The target was a chromo domain-containing protein from Gemmatimonadota, possibly one domain of a longer chain. Its site lay mostly on strands, where acidic side chains sat among nonpolar and aromatic ones.

Target sequence: MKDATLGGYIREHERPPAFEGRDGDSYTVEIITELSDEGTWCAYLFFLRWEGDEPIGHVESEYLVEAATEAAVRAEVGKLTLHEVRRVLDGLVSG

The starting binder was a nanobody: QVQLVESGGGLVQPGRSLRLSCAASGYTGGFPLMAWYRQAPGKQRELVASITKGGSTYYADSVKGRFTISRDNGKNTVYLQMNSLKPEDTAVYYCNVDLGDYWGQGTQVTVSS

A model of the two together, with the target as the first chain:
Amino acid sequence: MKDATLGGYIREHERPPAFEGRDGDSYTVEIITELSDEGTWCAYLFFLRWEGDEPIGHVESEYLVEAATEAAVRAEVGKLTLHEVRRVLDGLVSG
Amino acid sequence: QVQLVESGGGLVQPGRSLRLSCAASGYTGGFPLMAWYRQAPGKQRELVASITKGGSTYYADSVKGRFTISRDNGKNTVYLQMNSLKPEDTAVYYCNVDLGDYWGQGTQVTVSS
């Protein structure tokens, strides 16, 4: 069985995937893209922490990808499998 | 210091629409999370909708399909388009940024015949 990618999940479900972090809390993830002062695009993962239906916090990865266009960096981060995204989350919340 | 200015509230008939705006100042980066809450008299403040810096949205079940949250990251402004308003939407609406530390004065929405 092939792992779904972050980009594929978002396209199919039109909503962010959700994870239980190693800390036991629920998180949703999205790709954030930013234009640098140098004119290149950067992308990273943004995880929103939930308690029930209420957002209670957030964590962010470092920049994962840099490229000439917003579409390119979004597409490249979107190639991460959901398993790989979970590993990023677990690394951020392990302290 | 962050300051929040809400606007767009008013008195409207059921079935009509309003658009709320909230401009945040005193911060030069984009807020990771912007949200609208509401509080009716005698009730606790409740989350209505939220939107992340990347544009992902959440809506309370009571407003899904009727309300739309959006944001303009360049202006640090969040909007709430409220369609098909009902009397139970009557409340003071507050914007909030970055999970609760920054609140505006609120804007009254009253839906009544």
């Amino acid at each position: 069985m092939k792992d779904a990618t972050l980009g594929g999940y978002i396209r199919e479900h039109e909503r962010p995937p959700a994870f239980e972090g190693r800390d036991g809390d629920s998180y949703t993830v999205e790709i954030i893209t930013e234009l640098s002062d140098e004119g290149t695009w950067c992308a990273y993962l943004f995880f929103l922490r939930w308690e029930g239906d209420e957002p209670i916090g957030h964590v962010e990865s470092e920049y994962l990808v840099e490229a000439a266009t917003e579409a390119a960096v979004r597409a490249e981060v979107g190639k991460l499998t959901l398993h790989e995204v979970r590993r990023v989350l677990d690394g951020l919340v392990s302290g | 210091q962050v300051q929040l200015v809400e606007s767009g509230g008013g008195l409207v008939q059921p079935g009509r629409s309003l658009r709320l705006s909230c401009a945040a100042s005193g911060y030069t980066g984009g807020f990771p999370l912007m949200a609208w809450y509401r509080q009716a008299p005698g009730k606790q403040r409740e989350l209505v909708a939220s939107i992340t810096k990347g544009g992902s949205t959440y809506y309370a079940d009571s407003v899904k399909g009727r309300f739309t949250i959006s944001r303009d990251n360049g202006k640090n402004t969040v909007y709430l388009q409220m369609n098909s308003l009902k009397p139970e939407d009557t409340a003071v609406y507050y914007c909030n940024v970055d999970l609760g530390d920054y609140w505006g004065q609120g804007t009254q929405v009253t839906v009544s015949s």

Numbering runs sequentially along each chain and follows no antibody scheme. All structures and outcomes were computed, and none was checked by experiment. Edits always refer to the nanobody, and the residues they touch to the target.

The first mutant, G30->S + K53->V + S56->L, altered a CDR1 glycine with no steady contact and two CDR2 residues: K53, salt-bridged to target E34, and S56, hydrogen-bonded to E30. With these edits, predicted binding went up, and the mutant became the current lead. The pose shifted: L56 packed on P16, T28 and W50, V53 leaned on E30, and S30 grazed I32 and T33. The nanobody's K64 also gained a salt bridge to target D53. Added nonpolar contact may have outweighed the lost polar bonds, though no edit could be credited alone.

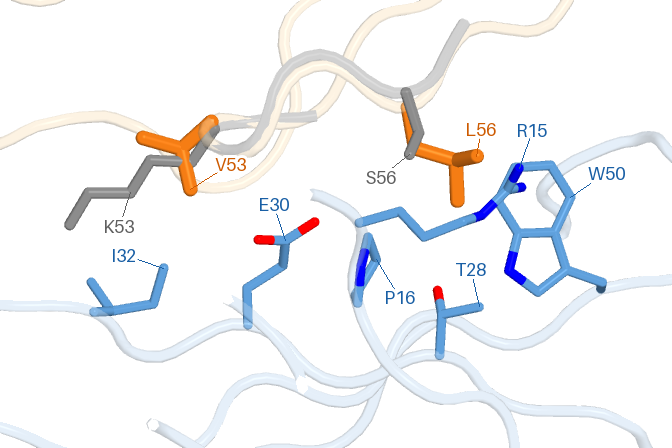
S56->L and K53->V near target P16, T28, E30 and W50, with the old binder overlaid on the new pose, old side chains gray, new ones orange and target residues blue. Here and below, any dashes link polar atoms that lie close in one sampled model; some don't hold up in repeat predictions, and the text doesn't count them.

Y27->M + V53->P + L99->F replaced a CDR1 tyrosine hydrogen-bonded to target E34, the valine on E30, and a CDR3 leucine resting on I56 and G57. The combination appeared to impair predicted binding. No reliable pose emerged, so the lost hydroxyl, the rigid proline and the bulkier ring all remained suspects.

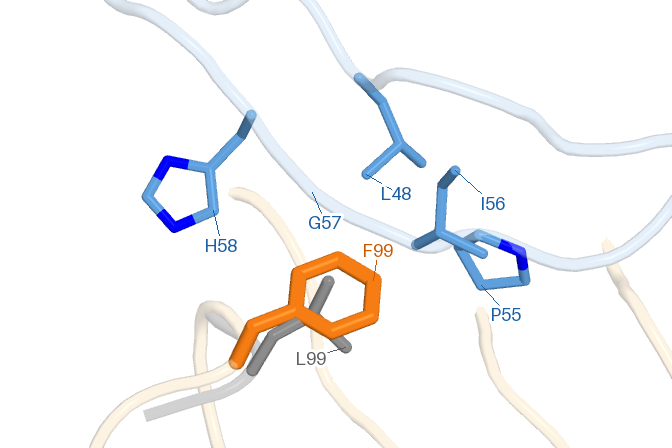
L99->F overlaid on the earlier pose, near target P55, I56 and G57.

L99->Q changed only the leucine on target I56 and G57. Judged against the current lead, the modelled hold was far looser. The mutant could not be placed with confidence; an amide of similar size was probably a poor substitute for hydrocarbon on this patch.

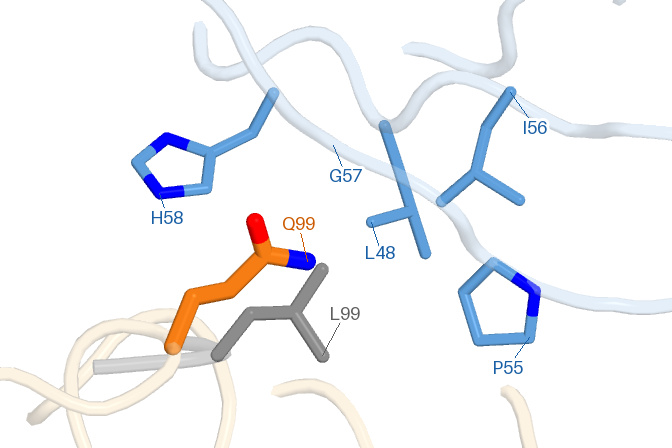
L99->Q near target P55, I56 and G57.

Y58->R + D98->N exchanged a CDR2 tyrosine lying across target W50, D53, E54 and P55, and a CDR3 aspartate with a backbone hydrogen bond to H58. The computed call was better, and both edits were carried forward. R58 kept the packing on W50 and D53 and added a salt bridge to D53, while N98 preserved the backbone bond. Both edits made the nanobody less negative, which plausibly suited an acidic target.

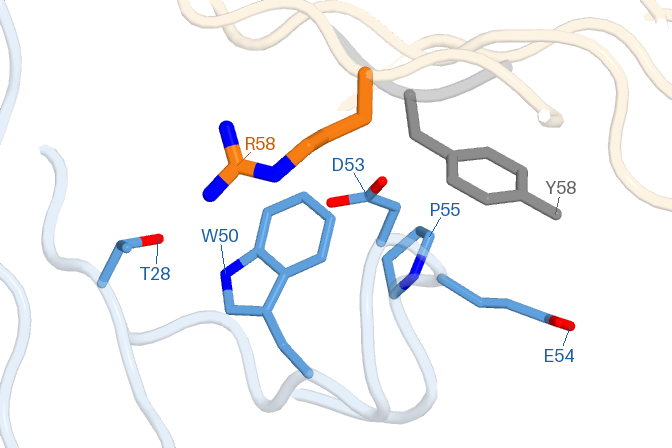
Y58->R near target W50, D53, E54 and P55.

L56->S restored the original serine where leucine now touched target P16 and T28. Scoring placed its predicted binding below the current lead. Serine reached only P16, suggesting that the leucine's longer reach contributed in its own right.

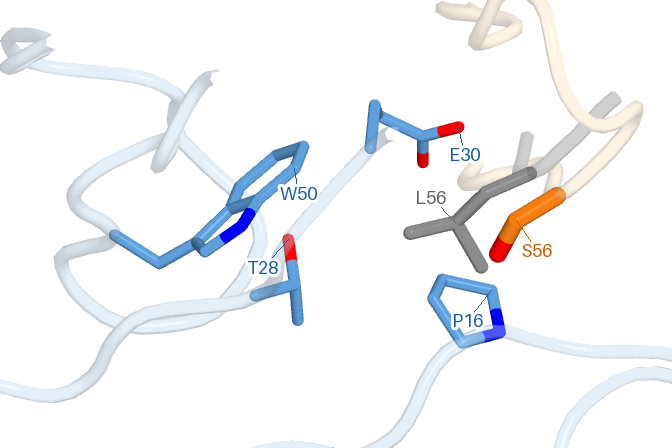
L56->S near target P16, T28 and E30.

S50->D + L56->A shortened the same leucine and charged a CDR2 serine that brushed target W50 and P55. What the pair produced was much weaker predicted binding, with no dependable pose. Alanine presumably gave up packing, and aspartate may have been unwelcome beside nonpolar rings on an acidic surface.

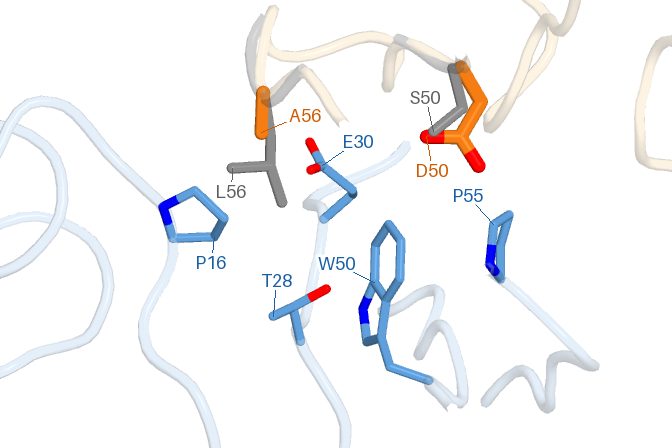
L56->A and S50->D overlaid on the earlier pose, near target P16, T28, W50 and P55.

S30->G + R58->L removed a serine skimming target I32, T33 and E34, and the arginine that lay on W50 and paired with D53. Once these edits were made, expected binding went down sharply. The pose was uncertain. Leucine could not form the salt bridge, but glycine may also have loosened CDR1.

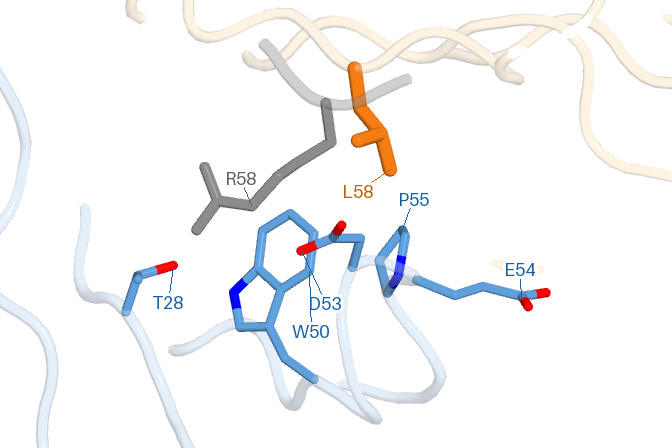
R58->L near target W50 and D53.

F31->I changed a CDR1 residue that had no steady contact with the target. It appeared to improve predicted binding, and the mutant became the current lead. Isoleucine made no steady contact either, so the contacts did not explain the gain; an effect on loop shape was one possibility.

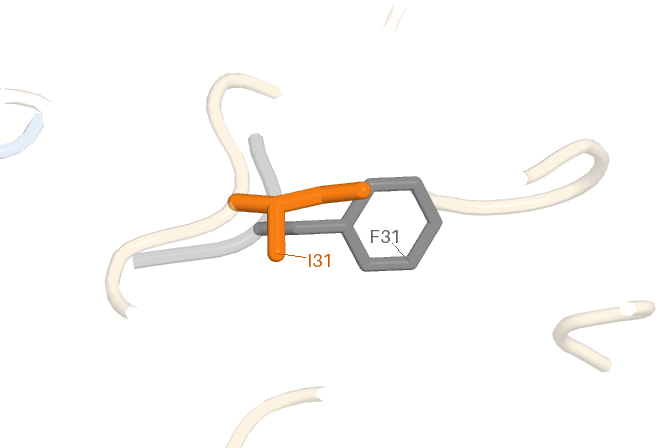
F31->I, with no target residue close enough to be drawn.

S30->L + Y59->K replaced two marginal contacts, the serine's with target I32 and T33 and a CDR2 tyrosine's with D53. Against the current lead, the predicted grip was far looser. No trustworthy pose was found, and such light contacts offered little explanation.

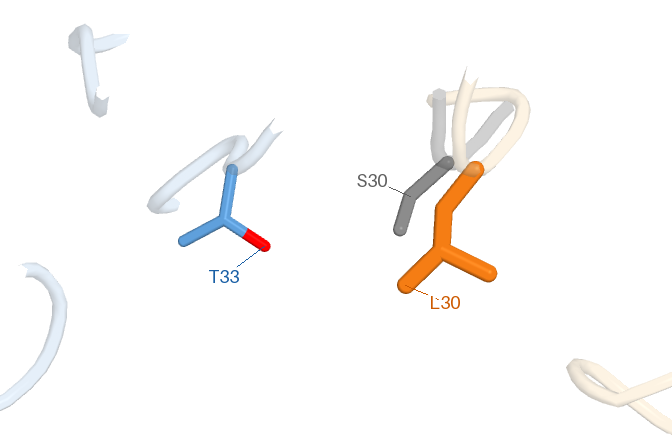
S30->L near target T33.

S30->T + P32->V + R58->Q altered that serine, a CDR1 proline on target I32 and F46, and the arginine, which now also hydrogen-bonded to the backbone of G52. The computed verdict was about even, and the current lead stayed. T30 packed on I32 and hydrogen-bonded to E34, and V32 added contact with E30 as V53 lost it. Q58 still lay on W50 and D53 but lacked the arginine's polar bonds. Gains in CDR1 may have offset losses in CDR2.

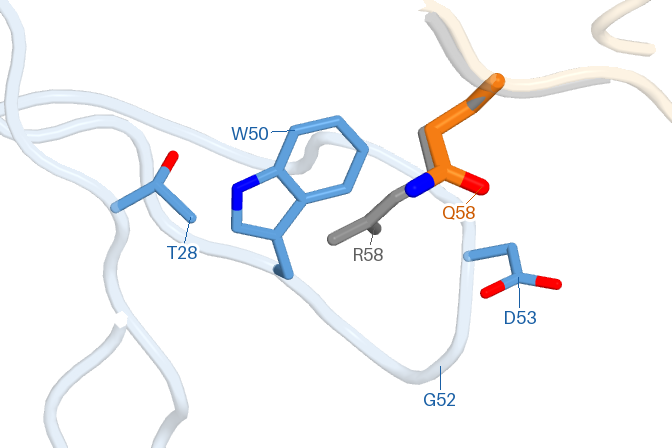
R58->Q near target W50, G52 and D53.

L33->D put a carboxylate in place of the CDR1 leucine seated on target L48 and P55. The prediction placed it far below the current lead, with no convincing pose. Burying a charge against these nonpolar side chains would probably cost its hydration and offer no partner in return.

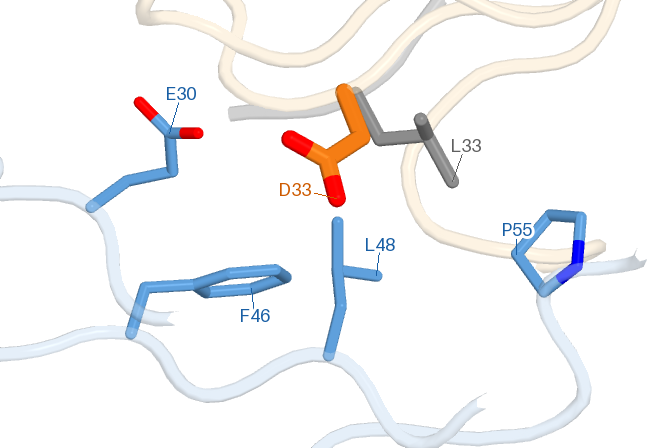
L33->D overlaid on the earlier pose, near target F46, L48 and P55.

V53->A + G54->N changed two CDR2 neighbours of target E30, the valine packed against it and the glycine bonded to it through the backbone. The result was weaker modelled binding. A53 only grazed I32, while N54 touched and hydrogen-bonded to E30. Lost valine packing, or a turn that preferred glycine, could have accounted for the decline.

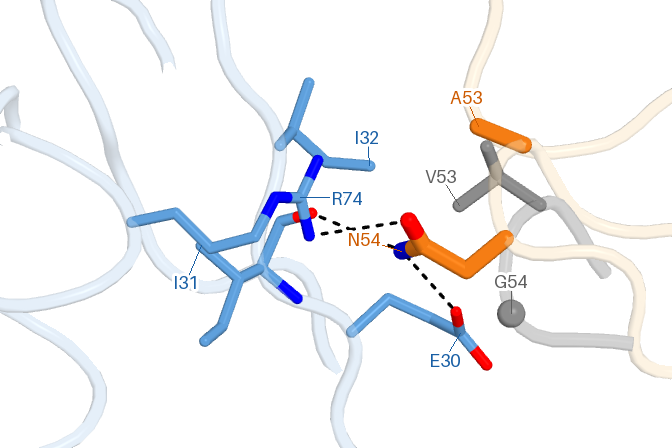
G54->N and V53->A near target E30, I31 and I32.

L56->I swapped the leucine on target P16 and T28 for its isomer. With this one edit, predicted binding fell steeply, and no pose could be trusted. Since even serine had cost less, hydrophobicity was evidently not enough; branching next to the backbone may have fitted poorly.

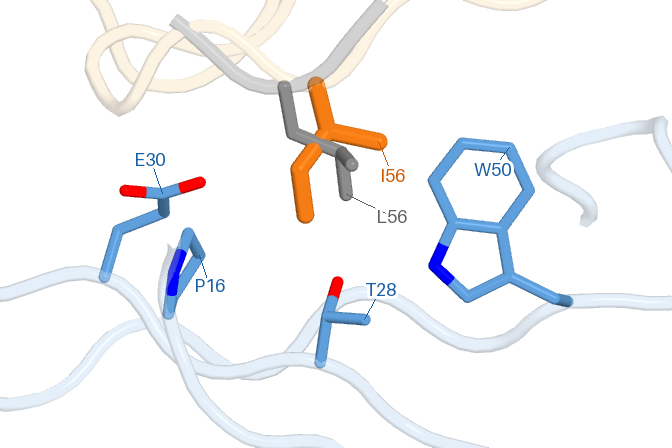
L56->I near target P16, T28 and W50.

S30->G + R58->D removed the serine beside target I32 and T33 and reversed the charge of the arginine engaging W50, G52 and D53. The edits appeared to impair predicted binding severely. G30 kept the light contacts, while D58 stayed on W50 but sat close to the like charge of target D53. Repulsion in place of a salt bridge was the likeliest cause.

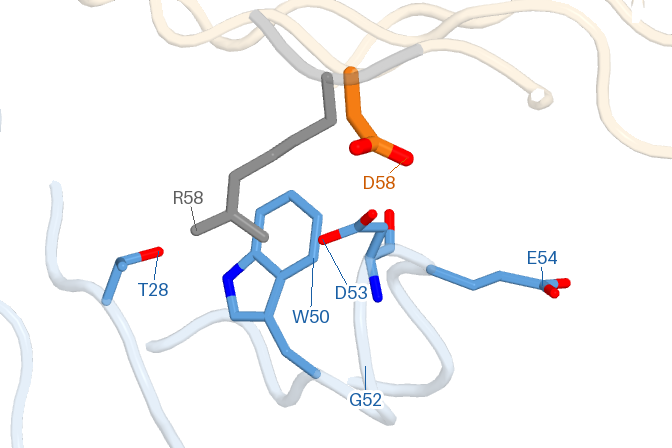
R58->D near target W50, G52 and D53.

N98->Y enlarged the CDR3 residue that made a backbone hydrogen bond to target H58. Compared with the current lead, the computed hold was much looser. Y98 lost that bond and scarcely met H58, and the nanobody's L99 traded contact with I56 for H58. The ring seemed to have pushed CDR3 out of position.

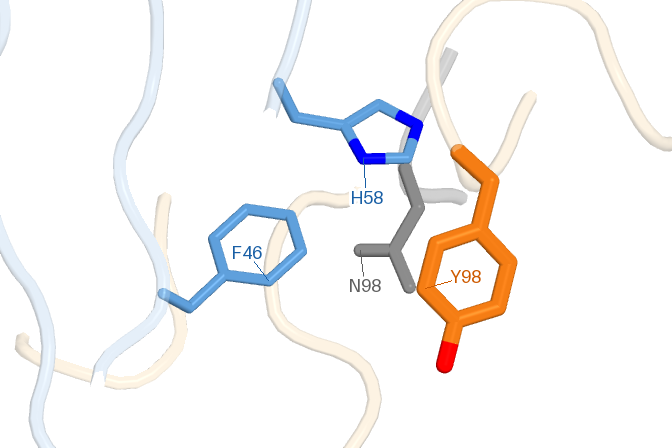
N98->Y near target F46 and H58.

V53->K + R58->Y + L99->I restored two starting residues, in place of the valine on target E30 and the arginine paired with D53, and altered the leucine spanning P55, I56 and G57. The predicted call was worse. I99 kept all three contacts, but K53 lay on I32 without regaining its salt bridge, and Y58 left W50 for D53, E54 and P55. The nanobody's L33 also lost P55. The contacts pointed more toward the reversions than toward isoleucine.

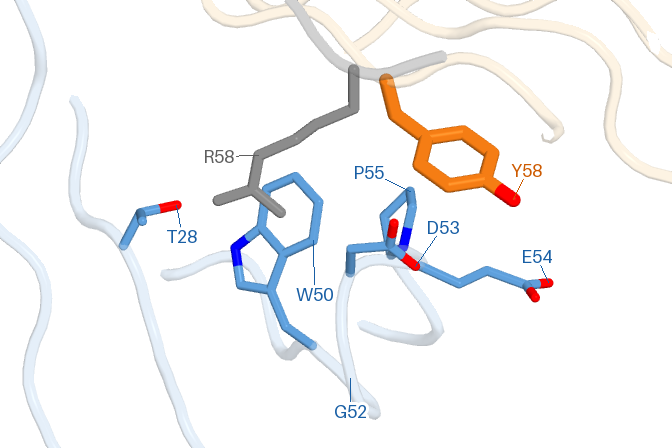
R58->Y near target W50, D53, E54 and P55.

S30->G + L56->V + N98->Y changed the residues touching target I32 and T33, P16 and T28, and H58, respectively. Its modelled binding ranked far below the current lead. G30 gained a backbone bond to T33, but V56 left T28 for R15 and P16, Y98 lost the bond to H58, and L99 again slipped off I56. The tyrosine had been costly alone, and valine shared isoleucine's branching, so both may have contributed.

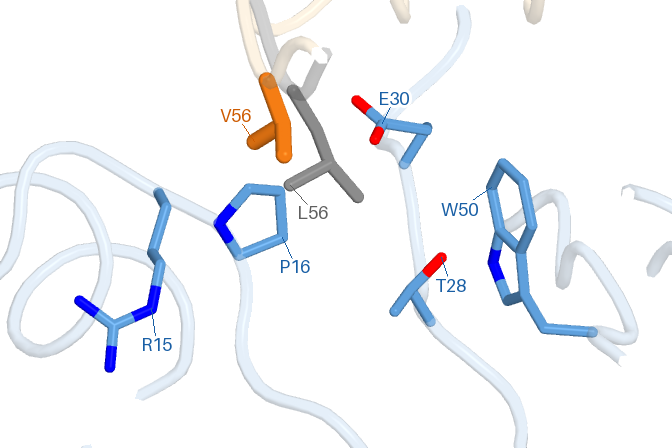
L56->V near target R15, P16 and T28.

P32->F + G54->N + Y59->H replaced the proline on target I32 and F46, the glycine bonded to E30, and the tyrosine brushing D53. Together they produced far weaker predicted binding. Each new residue kept its predecessor's partners, and S30 gained a hydrogen bond to E34, but V53 lost E30 and L56 lost T28. The larger side chains may have displaced CDR2.

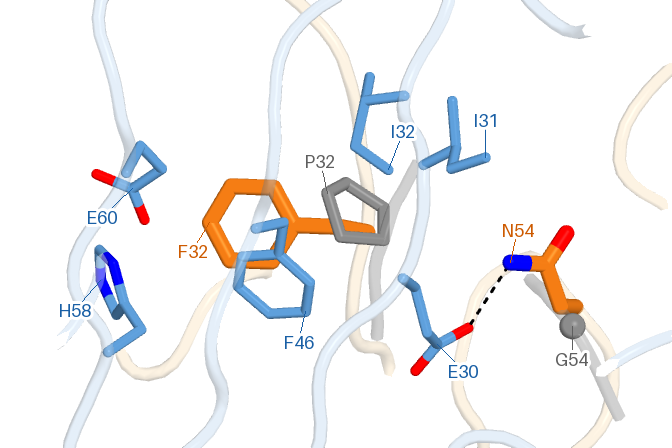
P32->F and G54->N near target E30, I32 and F46.

The best design overall was the lead established by F31->I, carrying G30->S + F31->I + K53->V + S56->L + Y58->R + D98->N. Its predicted binding was far better than the starting nanobody's, although the modelled interface was only moderately confident.

Final sequence: QVQLVESGGGLVQPGRSLRLSCAASGYTGSIPLMAWYRQAPGKQRELVASITVGGLTRYADSVKGRFTISRDNGKNTVYLQMNSLKPEDTAVYYCNVNLGDYWGQGTQVTVSS

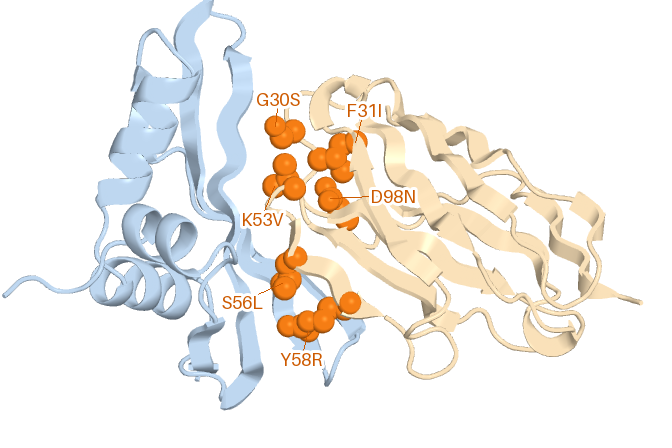
The final complex, with the target pale blue, the nanobody pale orange and side chains that differ from the start as orange spheres.

For this target, the predictions favored well-fitted nonpolar side chains at three nanobody positions: L33 on target L48 and P55, L56 on P16 and T28, and L99 along P55, I56 and G57. The target's D53 was best met by positive charge, from K64 and from R58, which also lay on W50, although glutamine at 58 was tolerated alongside CDR1 edits. The nanobody's T52, V53 and G54 gathered around target E30, a compact residue at 32 covered I32 and F46, and N98 held H58 through a backbone bond. Isoleucine was preferred to phenylalanine at 31, without a visible contact to explain it.

The clearest things to avoid, by prediction, were aspartate at 33, glutamine at 99, tyrosine at 98, and serine or isoleucine at 56. Acidic residues at 50 and 58 and asparagine at 54 also looked unfavorable, though each was tried only with other edits.